Engineer: The target is a YdgH/BhsA/McbA-like domain-containing protein from Serratia: MKNVMLKTMLLGAFVFSGATVAATQINSQQADALTPRQVITVSGAANLSDAEKMLADKTAKAGARYYKIIAIVGNNKLHASAMTYQ

The starting binder is an antibody Fv: VH: EVQLVESGGGLVQPGRSLRLSCTASGFTFKNINMDWVRQAPGKGLEWVAEIIKHLDYIHTEYAESVKGRFTISRDDSKSIVYLQMNSLRTEDTALYYCTRITQYMVDDVDYLAMDVWGKGTTVTVSS VL: DIQMTQSPSSVSASVGDRVTITCRASQSIVSFLNWYQQKPGKAPKLLIYKASSLQSGVPSRFSGSGSGTDFTLTISSLQPEDFASYFCQQTFPNPGTFGGGTKVEME

A model of the two together, with the target as the first chain:
Amino acid sequence: MKNVMLKTMLLGAFVFSGATVAATQINSQQADALTPRQVITVSGAANLSDAEKMLADKTAKAGARYYKIIAIVGNNKLHASAMTYQ
Amino acid sequence: EVQLVESGGGLVQPGRSLRLSCTASGFTFKNINMDWVRQAPGKGLEWVAEIIKHLDYIHTEYAESVKGRFTISRDDSKSIVYLQMNSLRTEDTALYYCTRITQYMVDDVDYLAMDVWGKGTTVTVSS
Amino acid sequence: DIQMTQSPSSVSASVGDRVTITCRASQSIVSFLNWYQQKPGKAPKLLIYKASSLQSGVPSRFSGSGSGTDFTLTISSLQPEDFASYFCQQTFPNPGTFGGGTKVEME
């Protein structure tokens, strides 16, 4: 069963409202211009939105600004992987 | 016992090609990143290429000095990493190491290191 | 590419000496730095990952410190088997790059 979902987001990291800068999800075209860092994985996400928040947080902790989702799998809980970029 | 064994080195003339092989054993090869690192005689270590594998995702990177001439690839069914070296130059003369990349998770951040090295295979490019 | 400048290029030392080797990155690599030991005629061996974490089986006389751009490997009391070359490696952005190495040799 295919549970893979790839998502493209336009970046909007806005600091004006006092929001914390989070890592930005990018697509393959956007990633072509960036320096890849490492693959990261998150587990146990309740849904896609949760997985994206976990990936963004882990990306930021590693000092990277961008991530591209490369795999999402699972039936009950989602496991997601991304390549991170500087 | 984790082991990497390189082969395929030799003496070749400039402009020729060689293919290096690195056979892995003693660990699950799938989803493991693998690198080539070279060391010219009496010199330091120079990273050459990396193949990143995660499920269906594959990504390769190359040192600028070899980009366009070298190709890294893998055969997961045989647990082998290859380095195809085309248009060889005298400055490619080196001992070529195959390395395994391991992830160390500390405070939810993954740190990468080359934890296993082969003994290397020697490539000599001269006329 | 991030340039890694390692110093000194060589050091003469005696058994029991404290040896300090430095590695400087051309831009911040946070703590994404490894140290390797290479004995003559042998492949490198991982000593330290994440700037300061000892690899399993590495003697406690080895220590690493630093973050950002400046990093140090220290051997607190040099032993006969520690005469070797030492290399740092950054792993922050690709491509991961090595320092030029430091040869620790018997005085």

Where do they meet?

Analyst: Every structure and binding effect here is inferred by computation, not observed. Numbering is sequential along each chain. Binder residues are labelled heavy or light, and the rest are the target's.

Heavy I52, H54 and Y57 in CDR-H2 cover the strand residues V39, I70, S81 and M83. CDR-H3 meets a helix, where heavy D108 pairs with K61, heavy D110 pairs with K58, and heavy V109 lies against K61 and A62. Light F32 also touches A62, while light F92 and N94 in CDR-L3 engage P36, R37 and Q86.

Engineer: How would you categorise heavy M105→E: affinity-enhancing, reducing or neutral?

Analyst: Enhancing, by prediction. The CDR-H3 methionine only grazes K58, whereas glutamate forms a salt bridge with it. That lysine apparently welcomes a second acidic partner alongside heavy D110. This mutant becomes the template, the best design so far and the base for further edits.

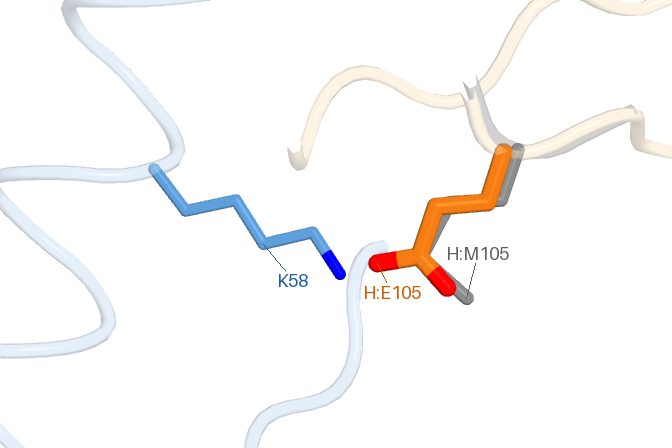
Heavy M105→E beside target K58, with the old side chain gray, the new one orange and the target blue. The close-ups each come from a single predicted structure, whose polar contacts are dashed; only those that persist from model to model count as bonds in the text.

Engineer: Does heavy Q103→I improve recognition of the target?

Analyst: No, predicted recognition worsens, so the template stays. Glutamine in CDR-H3 brushes V39, but isoleucine finds no lasting contact. Heavy I52 picks up V39 while heavy H54 loses I70, so the cost may come from disturbed packing over the strands.

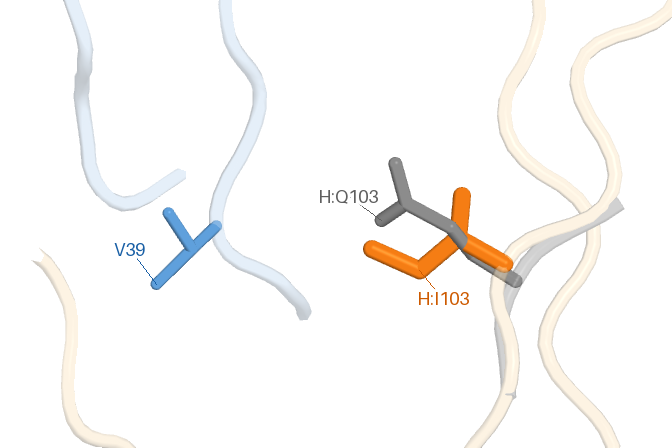
Heavy Q103→I with target V39.

Engineer: Is heavy D108→Y bad news for binding?

Analyst: Yes, modelled binding suffers badly. Aspartate makes a salt bridge with K61, and the tyrosine mutant cannot be placed on the target with confidence. A bulky ring may fit poorly here, though there are no new contacts to judge from. The template keeps aspartate.

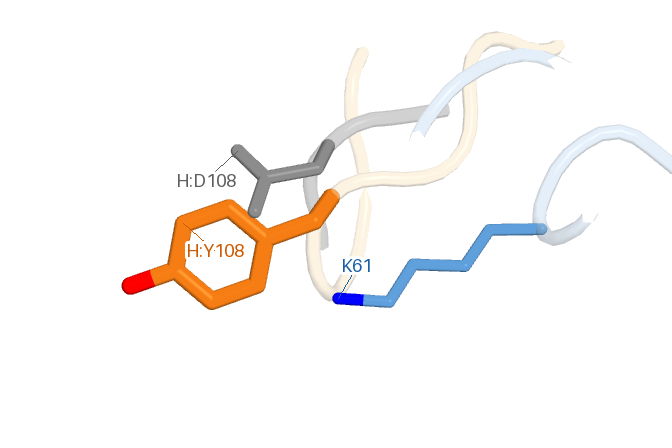
Heavy D108→Y with target K61.

Engineer: Which category fits heavy Y57→F + light F32→Y?

Analyst: Affinity-reducing in the predictions, and neither edit is kept. Heavy F57 retains I70 and M83 and adds K68. Light Y32 still rests on A62 and adds a hydrogen bond to its backbone. Elsewhere, however, heavy E105 loses its salt bridge with K58, and heavy E61 in the framework comes off P36. Those losses may outweigh the gains, but I cannot assign them to either edit.

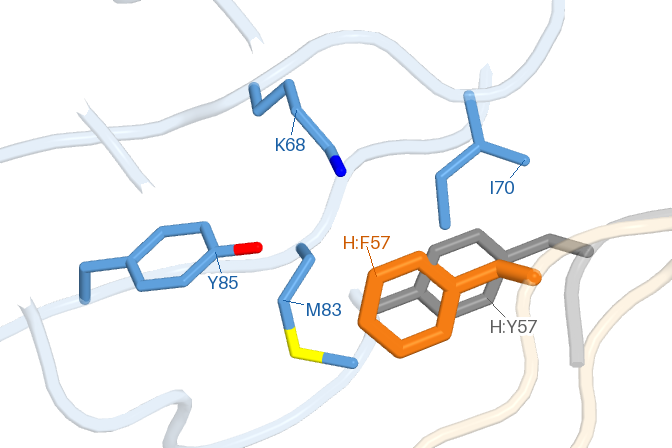
Heavy Y57→F among target K68, I70, M83 and Y85.

Engineer: Does heavy I52→Y + heavy H54→M confer better recognition?

Analyst: No, computed recognition is far worse, and the template stands. Heavy I52 normally sits against M83, while heavy H54 touches V39 and I70 and hydrogen-bonds to S81. The mutant has no reliable bound arrangement. Tyrosine adds bulk and methionine removes a polar ring, so either or both could be responsible.

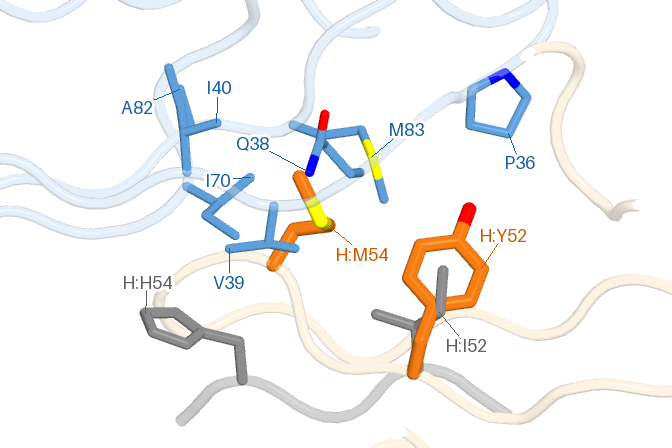
Heavy I52→Y + heavy H54→M laid onto the template's pose, near target V39, I70 and M83.

Engineer: Frankly, does light F92→I hurt binding?

Analyst: Yes, binding is expected to drop. In the template, phenylalanine lies against R37, G63 and Q86. Isoleucine keeps R37 and Q86 but misses G63, suggesting that a flat ring fills this space better than a shorter, branched chain. Phenylalanine stays.

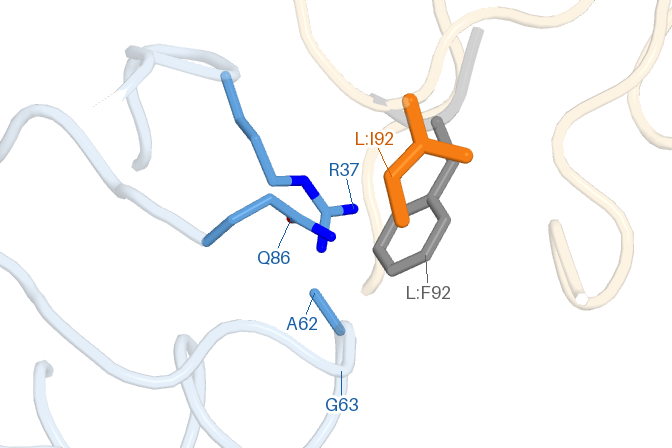
Light F92→I with target R37, A62, G63 and Q86.

Engineer: Categorise light V30→M for me.

Analyst: Strongly affinity-enhancing, as modelled, and this is the new template. Valine in CDR-L1 has no stable hold on the target, while methionine skims K61, A62 and G63. A longer, flexible side chain plausibly reaches the end of the helix, although such faint contacts do not fully explain so large a gain.

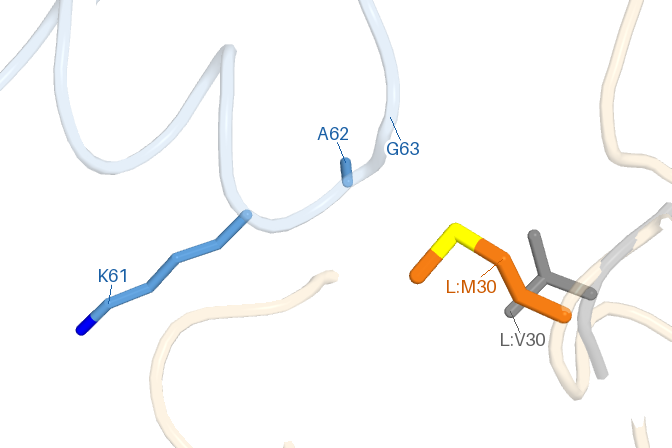
Light V30→M with target K61, A62 and G63.

Engineer: Is the target better recognised with heavy V109→L?

Analyst: No, recognition is predicted to decline, so valine remains. Both side chains nestle against K61 and A62, but the leucine mutant loses the salt bridge between heavy E105 and K58. The extra bulk may shift CDR-H3 enough to separate that pair.

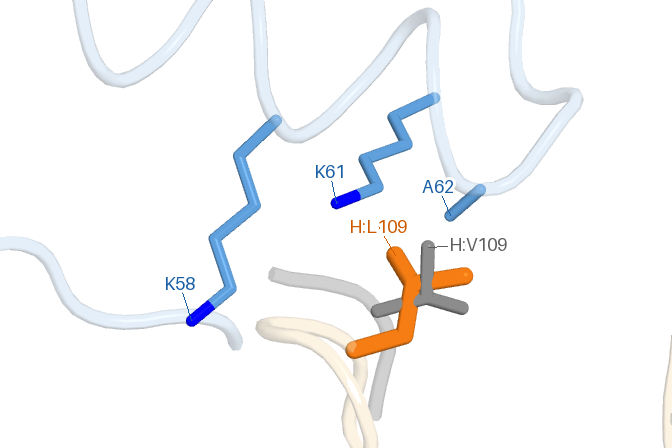
Heavy V109→L with target K58, K61 and A62.

Engineer: Does light F92→W spell trouble for binding?

Analyst: Yes, computed binding weakens, and the template is unchanged. Tryptophan keeps R37 and G63 and adds A64 and Q86, while light M30 settles onto A62. However, the backbone hydrogen bond that light F92 makes with R37 disappears. The larger ring seems to gain surface at the expense of backbone alignment.

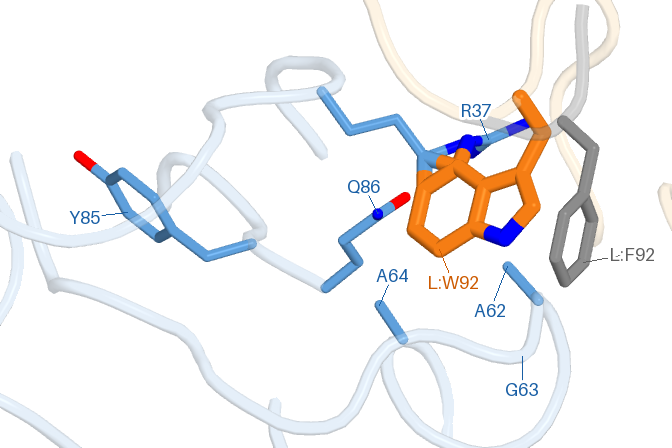
Light F92→W among target R37, G63, A64 and Q86.

Engineer: Is light N94→L + light G96→Y enhancing, reducing or neutral?

Analyst: Predicted affinity is enhanced, and both edits enter the template. Light N94 hydrogen-bonds to the backbone of P36. Leucine bonds to it through its own backbone and also presses on the proline, a natural partner for a nonpolar side chain. Light Y96 just reaches R37, where glycine has no regular contact.

Light M30 gains A62 and light F92 gains Q86, while heavy H59 loses P36, light F32 loses its packing on A62 and light F92 loses G63. Neither edit can take the credit alone.

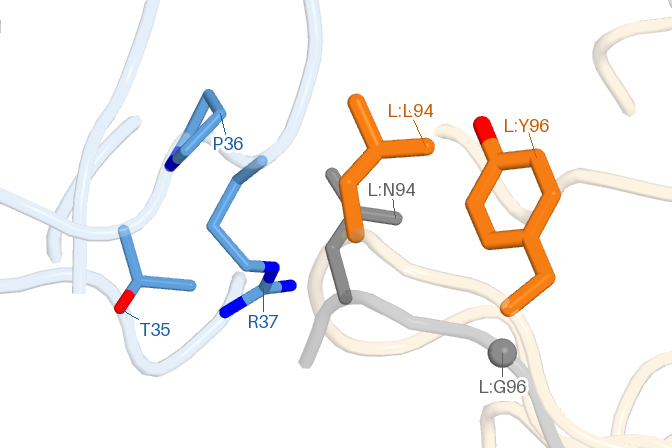
Light N94→L + light G96→Y with target T35, P36 and R37.

Engineer: Does heavy L55→W + light Y96→M improve recognition?

Analyst: No, modelled recognition worsens, so both are dropped. Heavy L55 has a glancing contact with A71, as light Y96 does with R37, and neither replacement engages the target consistently. Light F32 regains its packing on A62. The peripheral contacts may matter, but this pair does not show which.

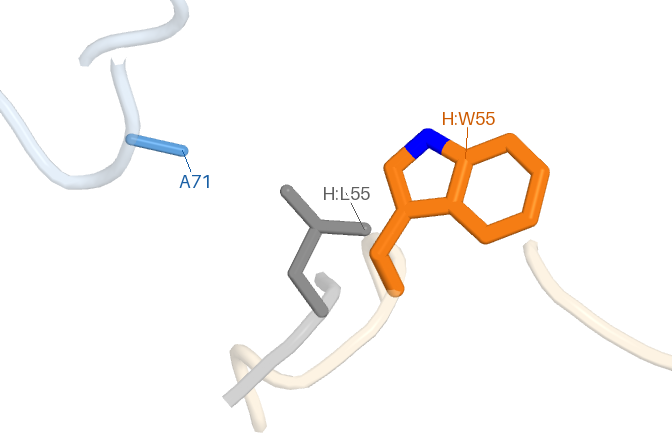
Heavy L55→W with target A71.

Engineer: Real talk, is light F92→Q + light L94→Y bad news?

Analyst: Yes, expected binding suffers, and the template holds. Light Q92 hydrogen-bonds to R37 and Q38 and still leans on R37, but lacks phenylalanine's backbone bond and Q86 contact. Light Y94 covers P36 and R37 but gives up the backbone bond to P36. Light F32 gains packing on A62. The new contacts perhaps cannot replace the backbone pairing, though the two edits' effects are entangled.

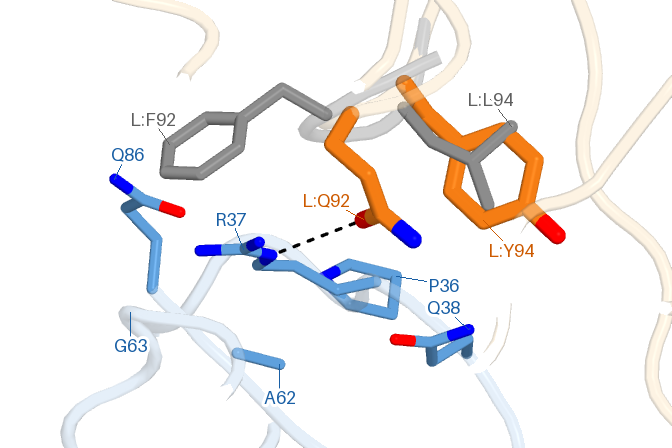
Light F92→Q + light L94→Y with target P36, R37, Q38 and Q86.

Engineer: How do you classify light P93→L?

Analyst: About affinity-neutral, by prediction. Proline sits loosely by T35, P36 and R37, whereas leucine fits against R37 and Q86. Heavy Q103 gains a hydrogen bond to the V39 backbone, but light L94 loses its backbone bond with P36. These changes appear to cancel, and the template keeps proline.

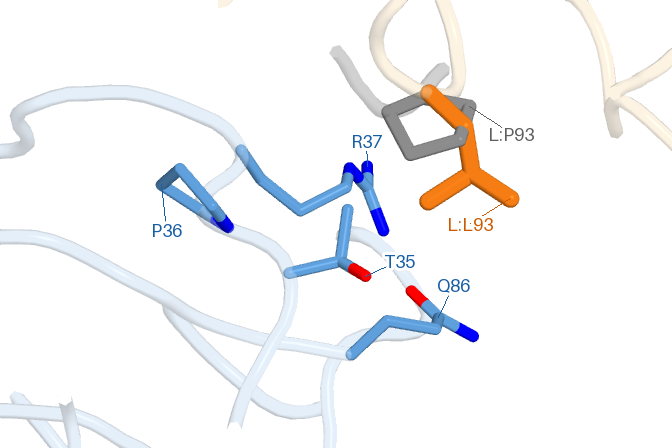
Light P93→L with target T35, P36, R37 and Q86.

Engineer: Does heavy D108→Q confer improved recognition?

Analyst: No, computed recognition is essentially unaffected, and aspartate stays. A hydrogen bond to K61 replaces the salt bridge. The charge therefore seems dispensable if a polar group still meets the lysine, so lost charge alone is unlikely to explain the tyrosine result.

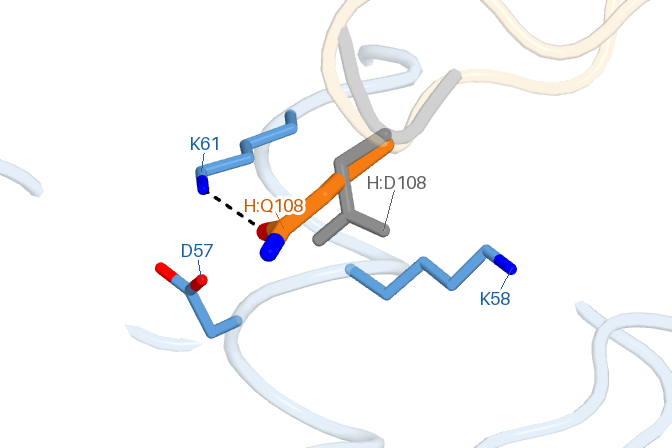
Heavy D108→Q with target D57, K58 and K61.

Engineer: Is light F32→Y + light P93→V bad for binding?

Analyst: No, it's neutral news: predicted binding is about the same, and neither edit is adopted. Light F32 only brushes R37, Q38 and A62, while tyrosine hydrogen-bonds to R37 and Q38. Light V93 sits more firmly on T35 and R37 than proline does, and heavy L112 gains contact with Q38. The contacts do not explain why these additions bring no benefit.

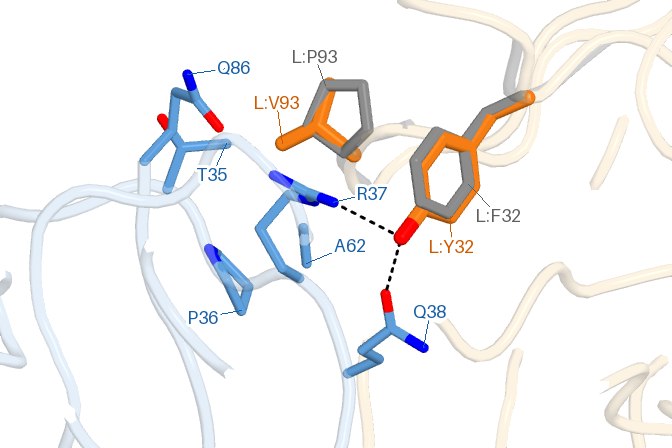
Light F32→Y + light P93→V with target T35, R37, Q38 and A62.

Engineer: Which design comes out best overall?

Analyst: The one carrying heavy M105→E + light V30→M + light N94→L + light G96→Y: VH: EVQLVESGGGLVQPGRSLRLSCTASGFTFKNINMDWVRQAPGKGLEWVAEIIKHLDYIHTEYAESVKGRFTISRDDSKSIVYLQMNSLRTEDTALYYCTRITQYEVDDVDYLAMDVWGKGTTVTVSS VL: DIQMTQSPSSVSASVGDRVTITCRASQSIMSFLNWYQQKPGKAPKLLIYKASSLQSGVPSRFSGSGSGTDFTLTISSLQPEDFASYFCQQTFPLPYTFGGGTKVEME

It is predicted to bind far better than the start, with a confidently modelled interface.

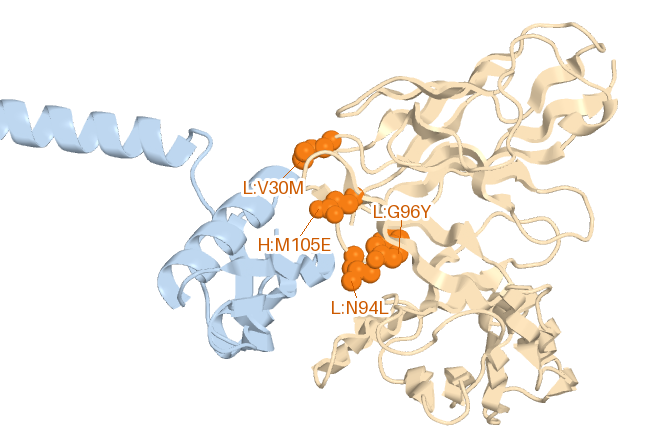
The whole final complex, with the target pale blue, the binder pale orange and side chains that differ from the start as orange spheres.

Engineer: What does this target want from a binder?

Analyst: At the helix, the predictions favor acidic heavy E105 and D110 facing K58, aspartate or glutamine at heavy 108 facing K61, compact valine at heavy 109, and methionine at light 30 reaching A62. Over the strands, they favor heavy I52, H54 and Y57 covering V39, I70 and M83, with the histidine bonding to S81. Along P36 and R37, they favor phenylalanine at light 92 and light L94 together with light Y96, with the backbone hydrogen bonds intact. Light 93 appears more tolerant.

They disfavor tyrosine at heavy 108, leucine at heavy 109, isoleucine at heavy 103, the tyrosine and methionine pair at heavy 52 and 54, and both the smaller and larger replacements at light 92. Extra local contact tends not to help predicted binding when it costs a salt bridge or a backbone hydrogen bond.